Biochemist: The target is holo-[acyl-carrier protein] synthase from Bacillaceae: MIMGIGIDITELERWHDNKVSRKVFTHSELQWCKGEPDKYAIIWSIKEAVVKALGTGFRNNITWRDIEVINYQNNYLVKLSENVMNTFKINYNRDVFWVNVTKTNDMVLAQVIWERY

The starting design is an 87-residue minibinder: MKAKIIRAVKDFKDEAEELLRESDENRPEQQDGEEDARRRARVLRLLQKHSEELLKVISEYIEEAKAEGEEDPIEDLREILDDLRDI

Co-folded model of the target and the binder:
């Protein structure tokens, strides 16, 4: 059953001279991005798409760092904080976040499907 | 302009719901890693298909909006995409 779908788009240009914020990105995300604007745009868009799929925006003390994006074997996985998991009753035995990212020369499109078995 | 984007998002949601519903109905008695891999591949193909269509429609929207003198077509688009999470 689909619990939610989120779609986000952002311009790569926003990330060329943008200062990296520890309020938004986790330590592991910053290590993966290593100053590459395209990677910051990807992480940001996935977080936005996840929040949209959850359907609440940034409420219930949910912040950017509550959603951690991990690049694994050419895929993107989402690791959620205990706060998010408790708020939405998420259990990895039954909940899946499908993530896809498509990049053009000037934009990133992120798609997230939150499925519950 | 906006109608094309809305339709593309609804088509994506409808196809995603159908795909995930159909694969749930064919549950194996035991765990089957090959079936899990096939399901994952189908979902990934659906996501890629719709990302291509969305980007095409979005590119058309941006070009038309610029021709009409819109100042911030990307921010308008982000707002449209945000509103569609409720549909």
């Amino acid at each position: 059953m689909i619990m939610g779908i989120g779609i986000d788009i952002t311009e790569l240009e926003r990330w060329h001279d943008n200062k990296v914020s520890r309020k938004v990105f986790t330590h592991s995300e910053l290590q993966w991005c290593k100053g590459e604007p395209d990677k910051y745009a990807i992480i940001w868009s996935i977080k936005e798409a996840v929040v949209k799929a959850l359907g609440t925006g940034f409420r219930n003390n949910i912040t950017w760092r509550d959603i951690e994006v991990i690049n694994y074997q050419n895929n993107y996985l989402v690791k959620l904080s205990e706060n998010v998991m408790n708020t939405f009753k998420i259990n990895y035995n039954r909940d899946v976040f499908w993530v896809n990212v498509t990049k053009t020369n000037d934009m990133v499109l992120a798609q997230v499907i939150w499925e519950r078995y | 302009m906006k109608a094309k984007i809305i339709r593309a998002v609804k088509d994506f949601k409808d196809e995603a719901e159908e795909l995930l519903r159909e694969s749930d109905e064919n549950r194996p008695e035991q765990q089957d890693g090959e079936e899990d891999a096939r399901r994952r591949a189908r979902v990934l193909r659906l996501l890629q298909k719709h990302s291509e269509e969305l980007l095409k429609v979005i590119s058309e929207y941006i070009e038309e909006a610029k021709a009409e003198g819109e100042e911030d077509p990307i921010e308008d688009l982000r707002e449209i995409l945000d509103d569609l999470r409720d549909i």

What does the site look like?

Structural biologist: Three binder helices lie mostly against target strands. These present hydrophobic I2, I5, I7, I9, W98, M107, L109 and I113, alongside polar N100, T102 and Q111 and acidic E11 and E115. All structures and binding effects here, however plausible, are computed rather than measured. Each variant is built on and compared with the best design so far, the reference.

Biochemist: What happens to affinity when I58V and R78Y are introduced into the binder?

Structural biologist: Predicted affinity falls. In helix 3, tyrosine keeps the hydrogen bond to the target's I9 backbone but gives up arginine's salt bridges to target D8 and E48. In helix 2, the smaller V58 still touches target I9 and M107. Lost charge pairing or looser packing could be responsible.

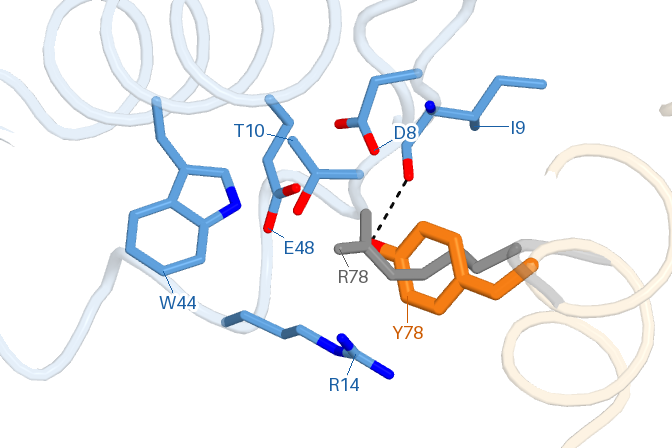
R78Y near target D8, I9, R14 and E48, with the old side chain gray, the new one orange and target residues blue. Here and below, any dashes link polar atoms that lie close in one sampled model; the discussion ignores those that don't recur across predictions.

Biochemist: Would L20F with I74W disrupt binding?

Structural biologist: No, the pair enhances predicted binding and becomes the reference. In helix 1, F20 keeps leucine's contacts with target I2 and E115 and reaches W98 and I113 too. In helix 3, I74 only rested against target E11, whereas W74 also hydrogen-bonds to it and covers I9 and M107. Both rings plausibly bury more hydrophobic surface, though their shares can't be separated.

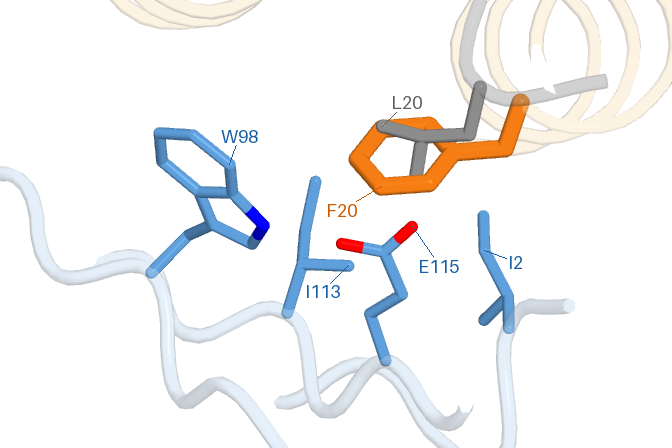
L20F among target I2, W98, I113 and E115.

Biochemist: Does binding get worse or better with E25K and D76E?

Structural biologist: Most likely neither, by the prediction. These positions, in helices 1 and 3, make no lasting contact with the target before or after, which probably explains why even a charge reversal passes unnoticed.

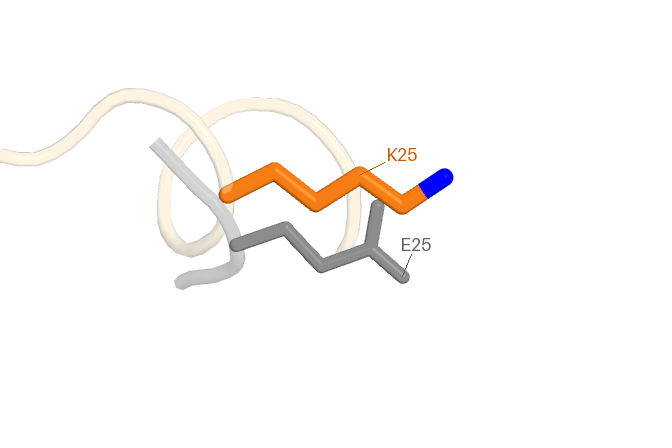
E25K, with no target residue near enough to draw.

Biochemist: After P28V and S51G, does binding go down?

Structural biologist: No, it is predicted to stay level. Loop position 28 remains clear of the target. In helix 2, glycine gives up serine's hydrogen bond to target T102, while the backbone of binder L47 gains one to target N100. The serine's bond appears dispensable.

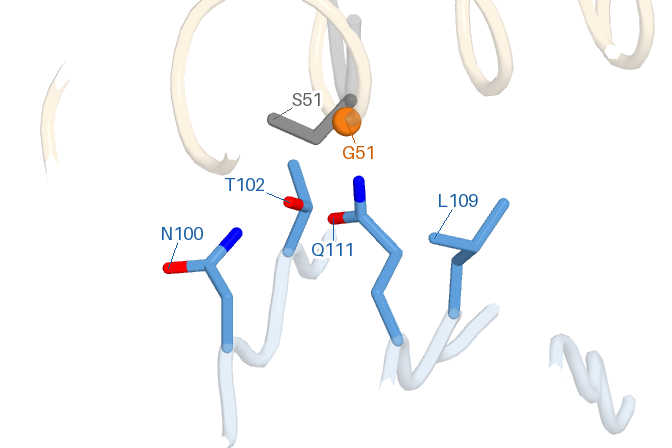
S51G beside target N100, T102, L109 and Q111.

Biochemist: Is the R39A, R40H variant predicted to improve on the reference?

Structural biologist: No, it is a step backward. In helix 2, alanine loses both R39's salt bridge to target E115 and its hydrogen bond to Y117. H40 leans on target W98 as the arginine did, so I suspect the missing charge at 39.

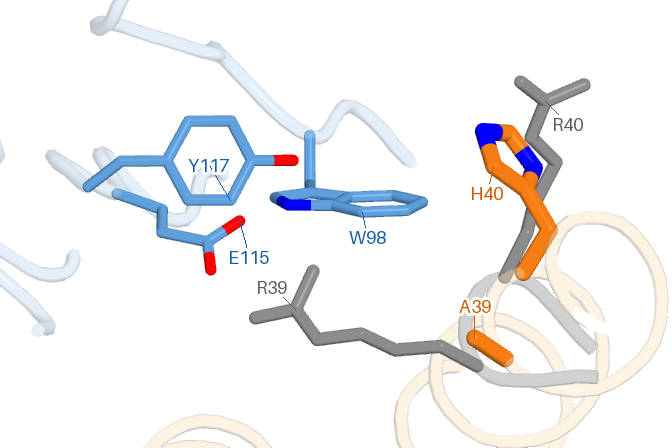
R39A and R40H with target W98, E115 and Y117.

Biochemist: Does the K13P, I58V variant gain or lose affinity?

Structural biologist: It loses a great deal in the prediction. P13 still touches target I5, but proline lacks the backbone NH that helical hydrogen bonding needs and may distort helix 1. V58 keeps target M107 and lets go of I9. Both variants containing I58V fare worse, so it may share the blame.

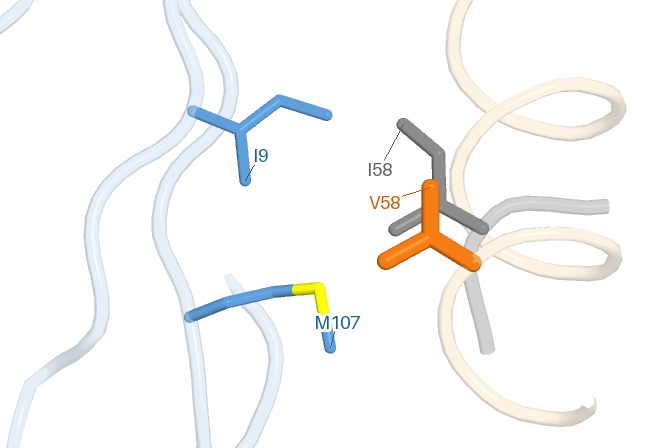
I58V next to target I9 and M107.

Biochemist: What happens to affinity with E68A and W74Y?

Structural biologist: Computed affinity holds steady. Position 68 in helix 2 stays off the target. Y74 lacks tryptophan's hydrogen bond to target E11 and its contact with I9, yet still lies against E11 and M107. An aromatic ring there may be enough.

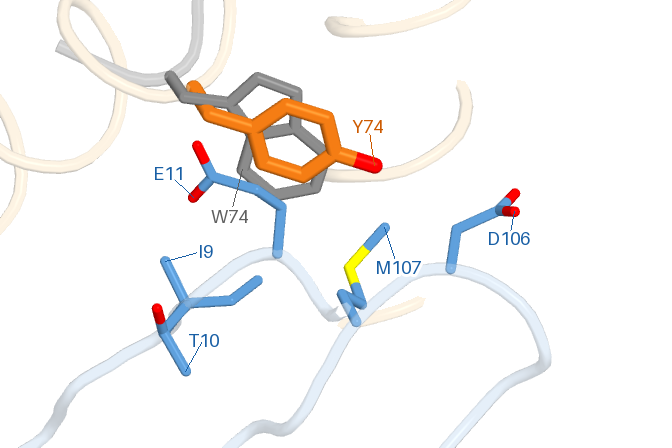
W74Y near target I9, E11 and M107.

Biochemist: Would A16E with S51N disrupt binding?

Structural biologist: Yes, predicted binding suffers, despite new hydrogen bonds. In helix 1, A16 only grazed the target, whereas E16 bonds to target Q111 and presses on I113. N51 keeps the bond to target T102 and adds others to the N100 and L109 backbone. But binder F12 loses target I5, I7 and Q111, so the larger polar residues may displace more valuable packing.

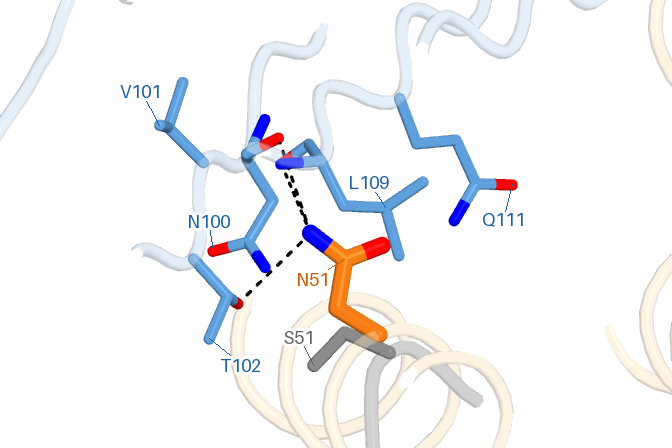
S51N among target N100, T102, L109 and Q111.

Biochemist: Is binding worse or better with R27Y and L81V?

Structural biologist: Worse, the model suggests. Loop residue 27 loses its faint touch on target Y117, and in helix 3, V81 meets target I7 where leucine met I9. Valine is shorter and less comfortable in helices, but these small contact changes don't settle the cause.

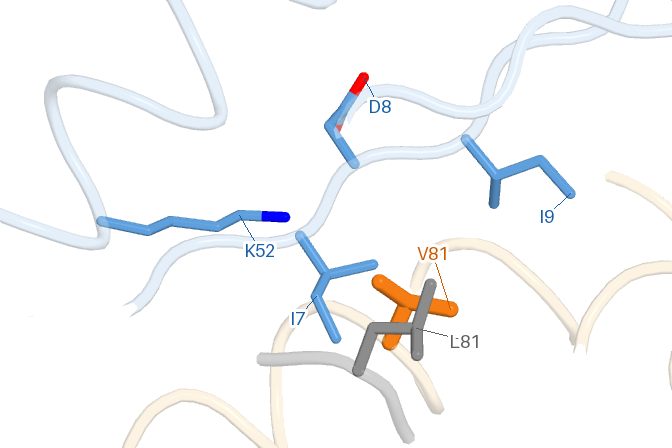
L81V near target I7, I9 and K52.

Biochemist: Does binding drop after A16S and D82E?

Structural biologist: No, the prediction stays level. Serine, like alanine, just brushes target I2, I5 and I113, and either acid at helix 3 position 82 hardly reaches target K52. Both mutations seem too conservative to disturb anything.

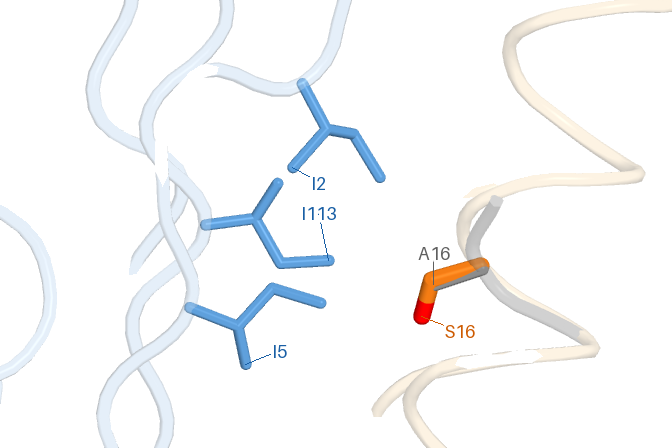
A16S facing target I2, I5 and I113.

Biochemist: Is F20Y with W74L expected to be an improvement?

Structural biologist: No, a large step backward. Y20 hydrogen-bonds to the backbone of target M1 and R116 but leaves W98 and I113, as though its hydroxyl draws the ring off that hydrophobic patch. L74 touches target I9, T10 and E11, without tryptophan's hydrogen bond or its contact with M107. Either mutation could be costly.

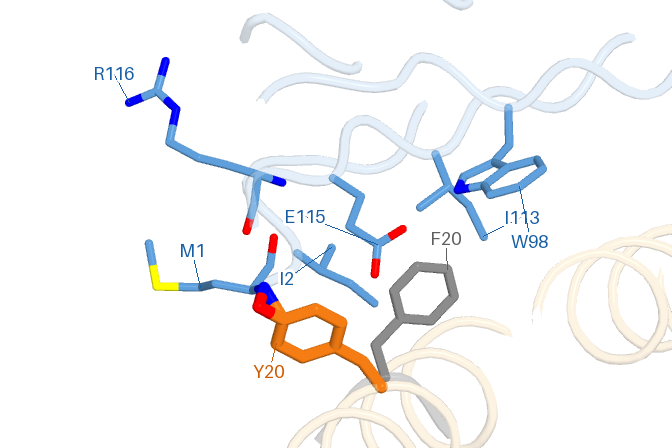
F20Y with target M1, I2, W98, I113, E115 and R116.

Biochemist: Does the F12H, L54M variant gain or lose affinity?

Structural biologist: Predicted affinity drops sharply. F12 in helix 1 nestled against target I5, I7, Q111 and I113, whereas histidine offers only a hydrogen bond to Q111. In helix 2, M54 scarcely meets target L109, where leucine sat snugly. Both changes give up hydrophobic contact, the likely cost.

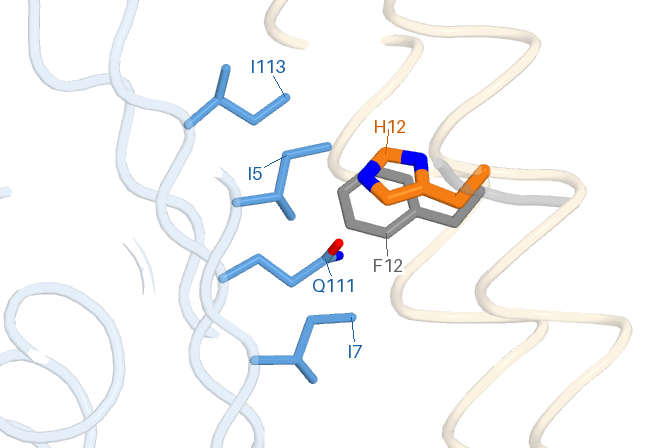
F12H beside target I5, I7, Q111 and I113.

Biochemist: What do F12L and H50P do to affinity?

Structural biologist: It falls steeply in the model. L12 holds target I7 and Q111 but misses I5 and I113. H50 only skimmed target Q111, so proline's harm, if any, probably comes from straining helix 2. The smaller side chain and the proline can't be judged separately.

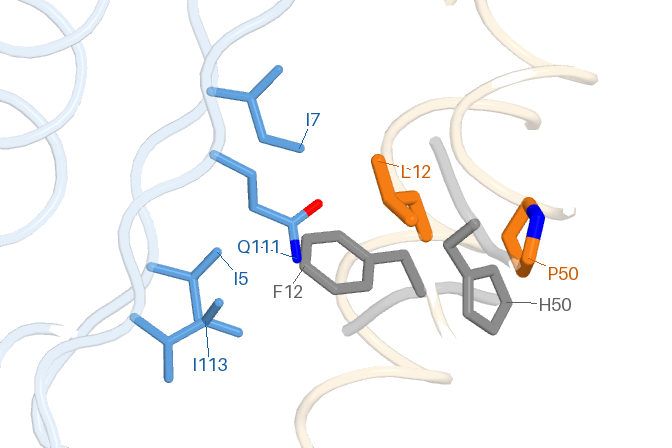
F12L against target I5, I7, Q111 and I113.

Biochemist: Would F12Y with E17R disrupt binding?

Structural biologist: No, predicted binding improves, and this becomes the reference. Y12 retains target I5, I7 and Q111, though not I113. Further along helix 1, E17 merely brushed target I2, whereas R17 lies against I5. Arginine's long aliphatic stem may suit that hydrophobic strand.

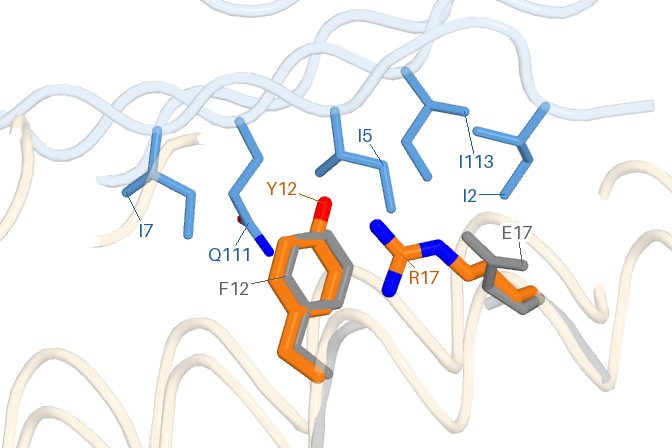
F12Y and E17R with target I2, I5, I7, Q111 and I113.

Biochemist: Does binding get worse or better with Y12F and D24Y?

Structural biologist: Most likely neither, as modelled. F12 regains target I113. In helix 1, D24 hydrogen-bonded to the target's M1 backbone but sat near the like-charged E115. Tyrosine sheds both and just grazes target Y117, so loss and relief may cancel.

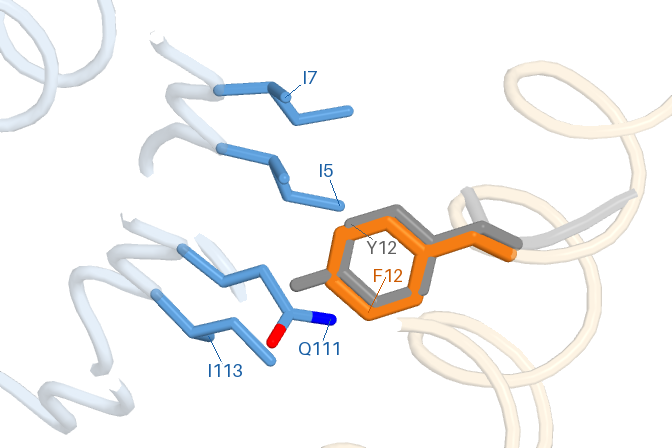
Y12F near target I5, I7, Q111 and I113.

Biochemist: Does binding go down after Y12F and P28V?

Structural biologist: No, it is computed to stay level. F12 again picks up target I113, and position 28 remains out of contact. Since removing the hydroxyl twice costs nothing evident, I infer that E17R supplied most of the earlier predicted gain.

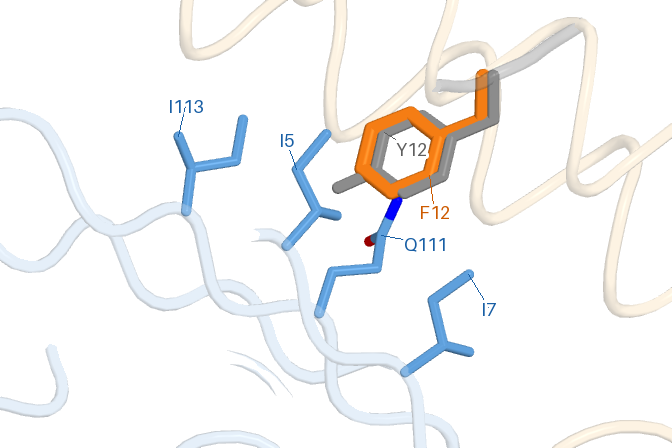
Y12F among target I5, I7, Q111 and I113.

Biochemist: Is the F20K, R39H variant predicted to beat the reference?

Structural biologist: No, it is far behind, and the binder shifts on the target. K20 keeps only target I2, abandoning W98, I113 and E115. H39 reduces the salt bridge with target E115 to a hydrogen bond. Weakening two attachments to the same patch may be what lets the binder move.

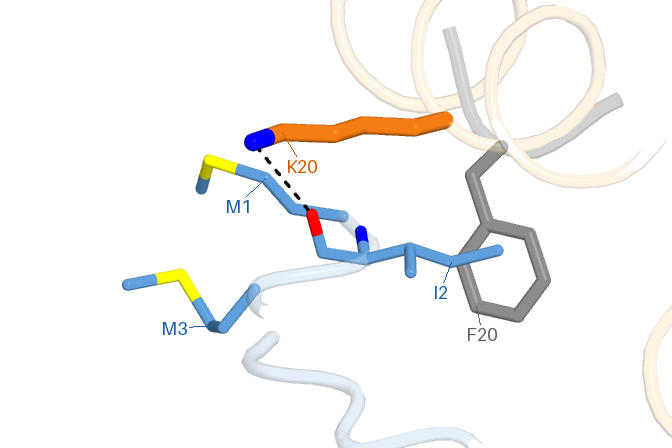
F20K near target M1, I2 and M3, with the old binder laid onto the new pose.

Biochemist: Does the D24Y, S51G variant gain or lose affinity?

Structural biologist: Neither; predicted affinity is conserved. Y24 trades the hydrogen bond to the target's M1 backbone for packing against Y117, and G51 again forgoes the bond to target T102. Neither bond looks essential, and the reference stands.

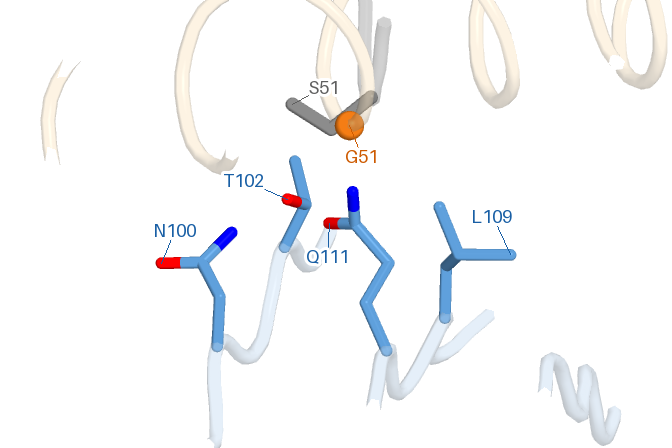
S51G next to target N100, T102, L109 and Q111.

Biochemist: Which design is best overall?

Structural biologist: The one carrying L20F, I74W, F12Y and E17R. It is predicted to bind far better than the start, with a confidently modelled interface: MKAKIIRAVKDYKDEARELFRESDENRPEQQDGEEDARRRARVLRLLQKHSEELLKVISEYIEEAKAEGEEDPWEDLREILDDLRDI

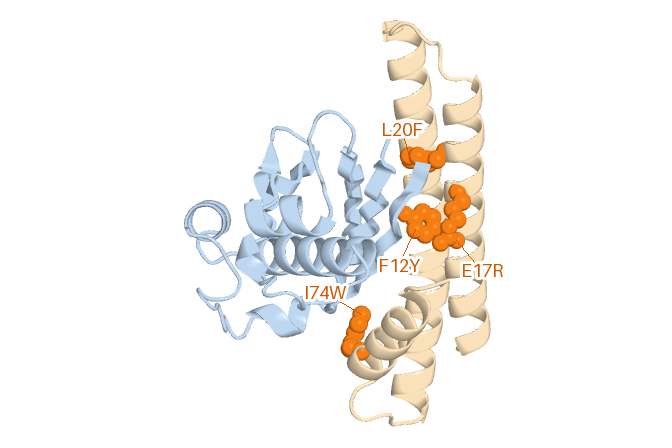
The whole final complex, with the target pale blue, the binder pale orange and side chains that differ from the start as orange spheres.

Biochemist: So what does this target want from a binder?

Structural biologist: The predictions favor broad hydrophobic coverage of its strands, though paired mutations make each assignment an inference. They favor phenylalanine or tyrosine at binder position 12 over target I5 and I7, phenylalanine at 20 against target I2, W98 and I113, and tryptophan or tyrosine at 74 against target E11 and M107. Arginine suits 17, along target I5, and 39, paired with target E115. Binder L54, I58 and L81 are best kept over target L109, M107 and I9, and small residues are tolerated at 16 and 51.

The predictions disfavor helical prolines, shrinking the hydrophobic side chains, and polar replacements that gain hydrogen bonds at the expense of aromatic packing. Mutations at positions that stay clear of the target are expected to change little.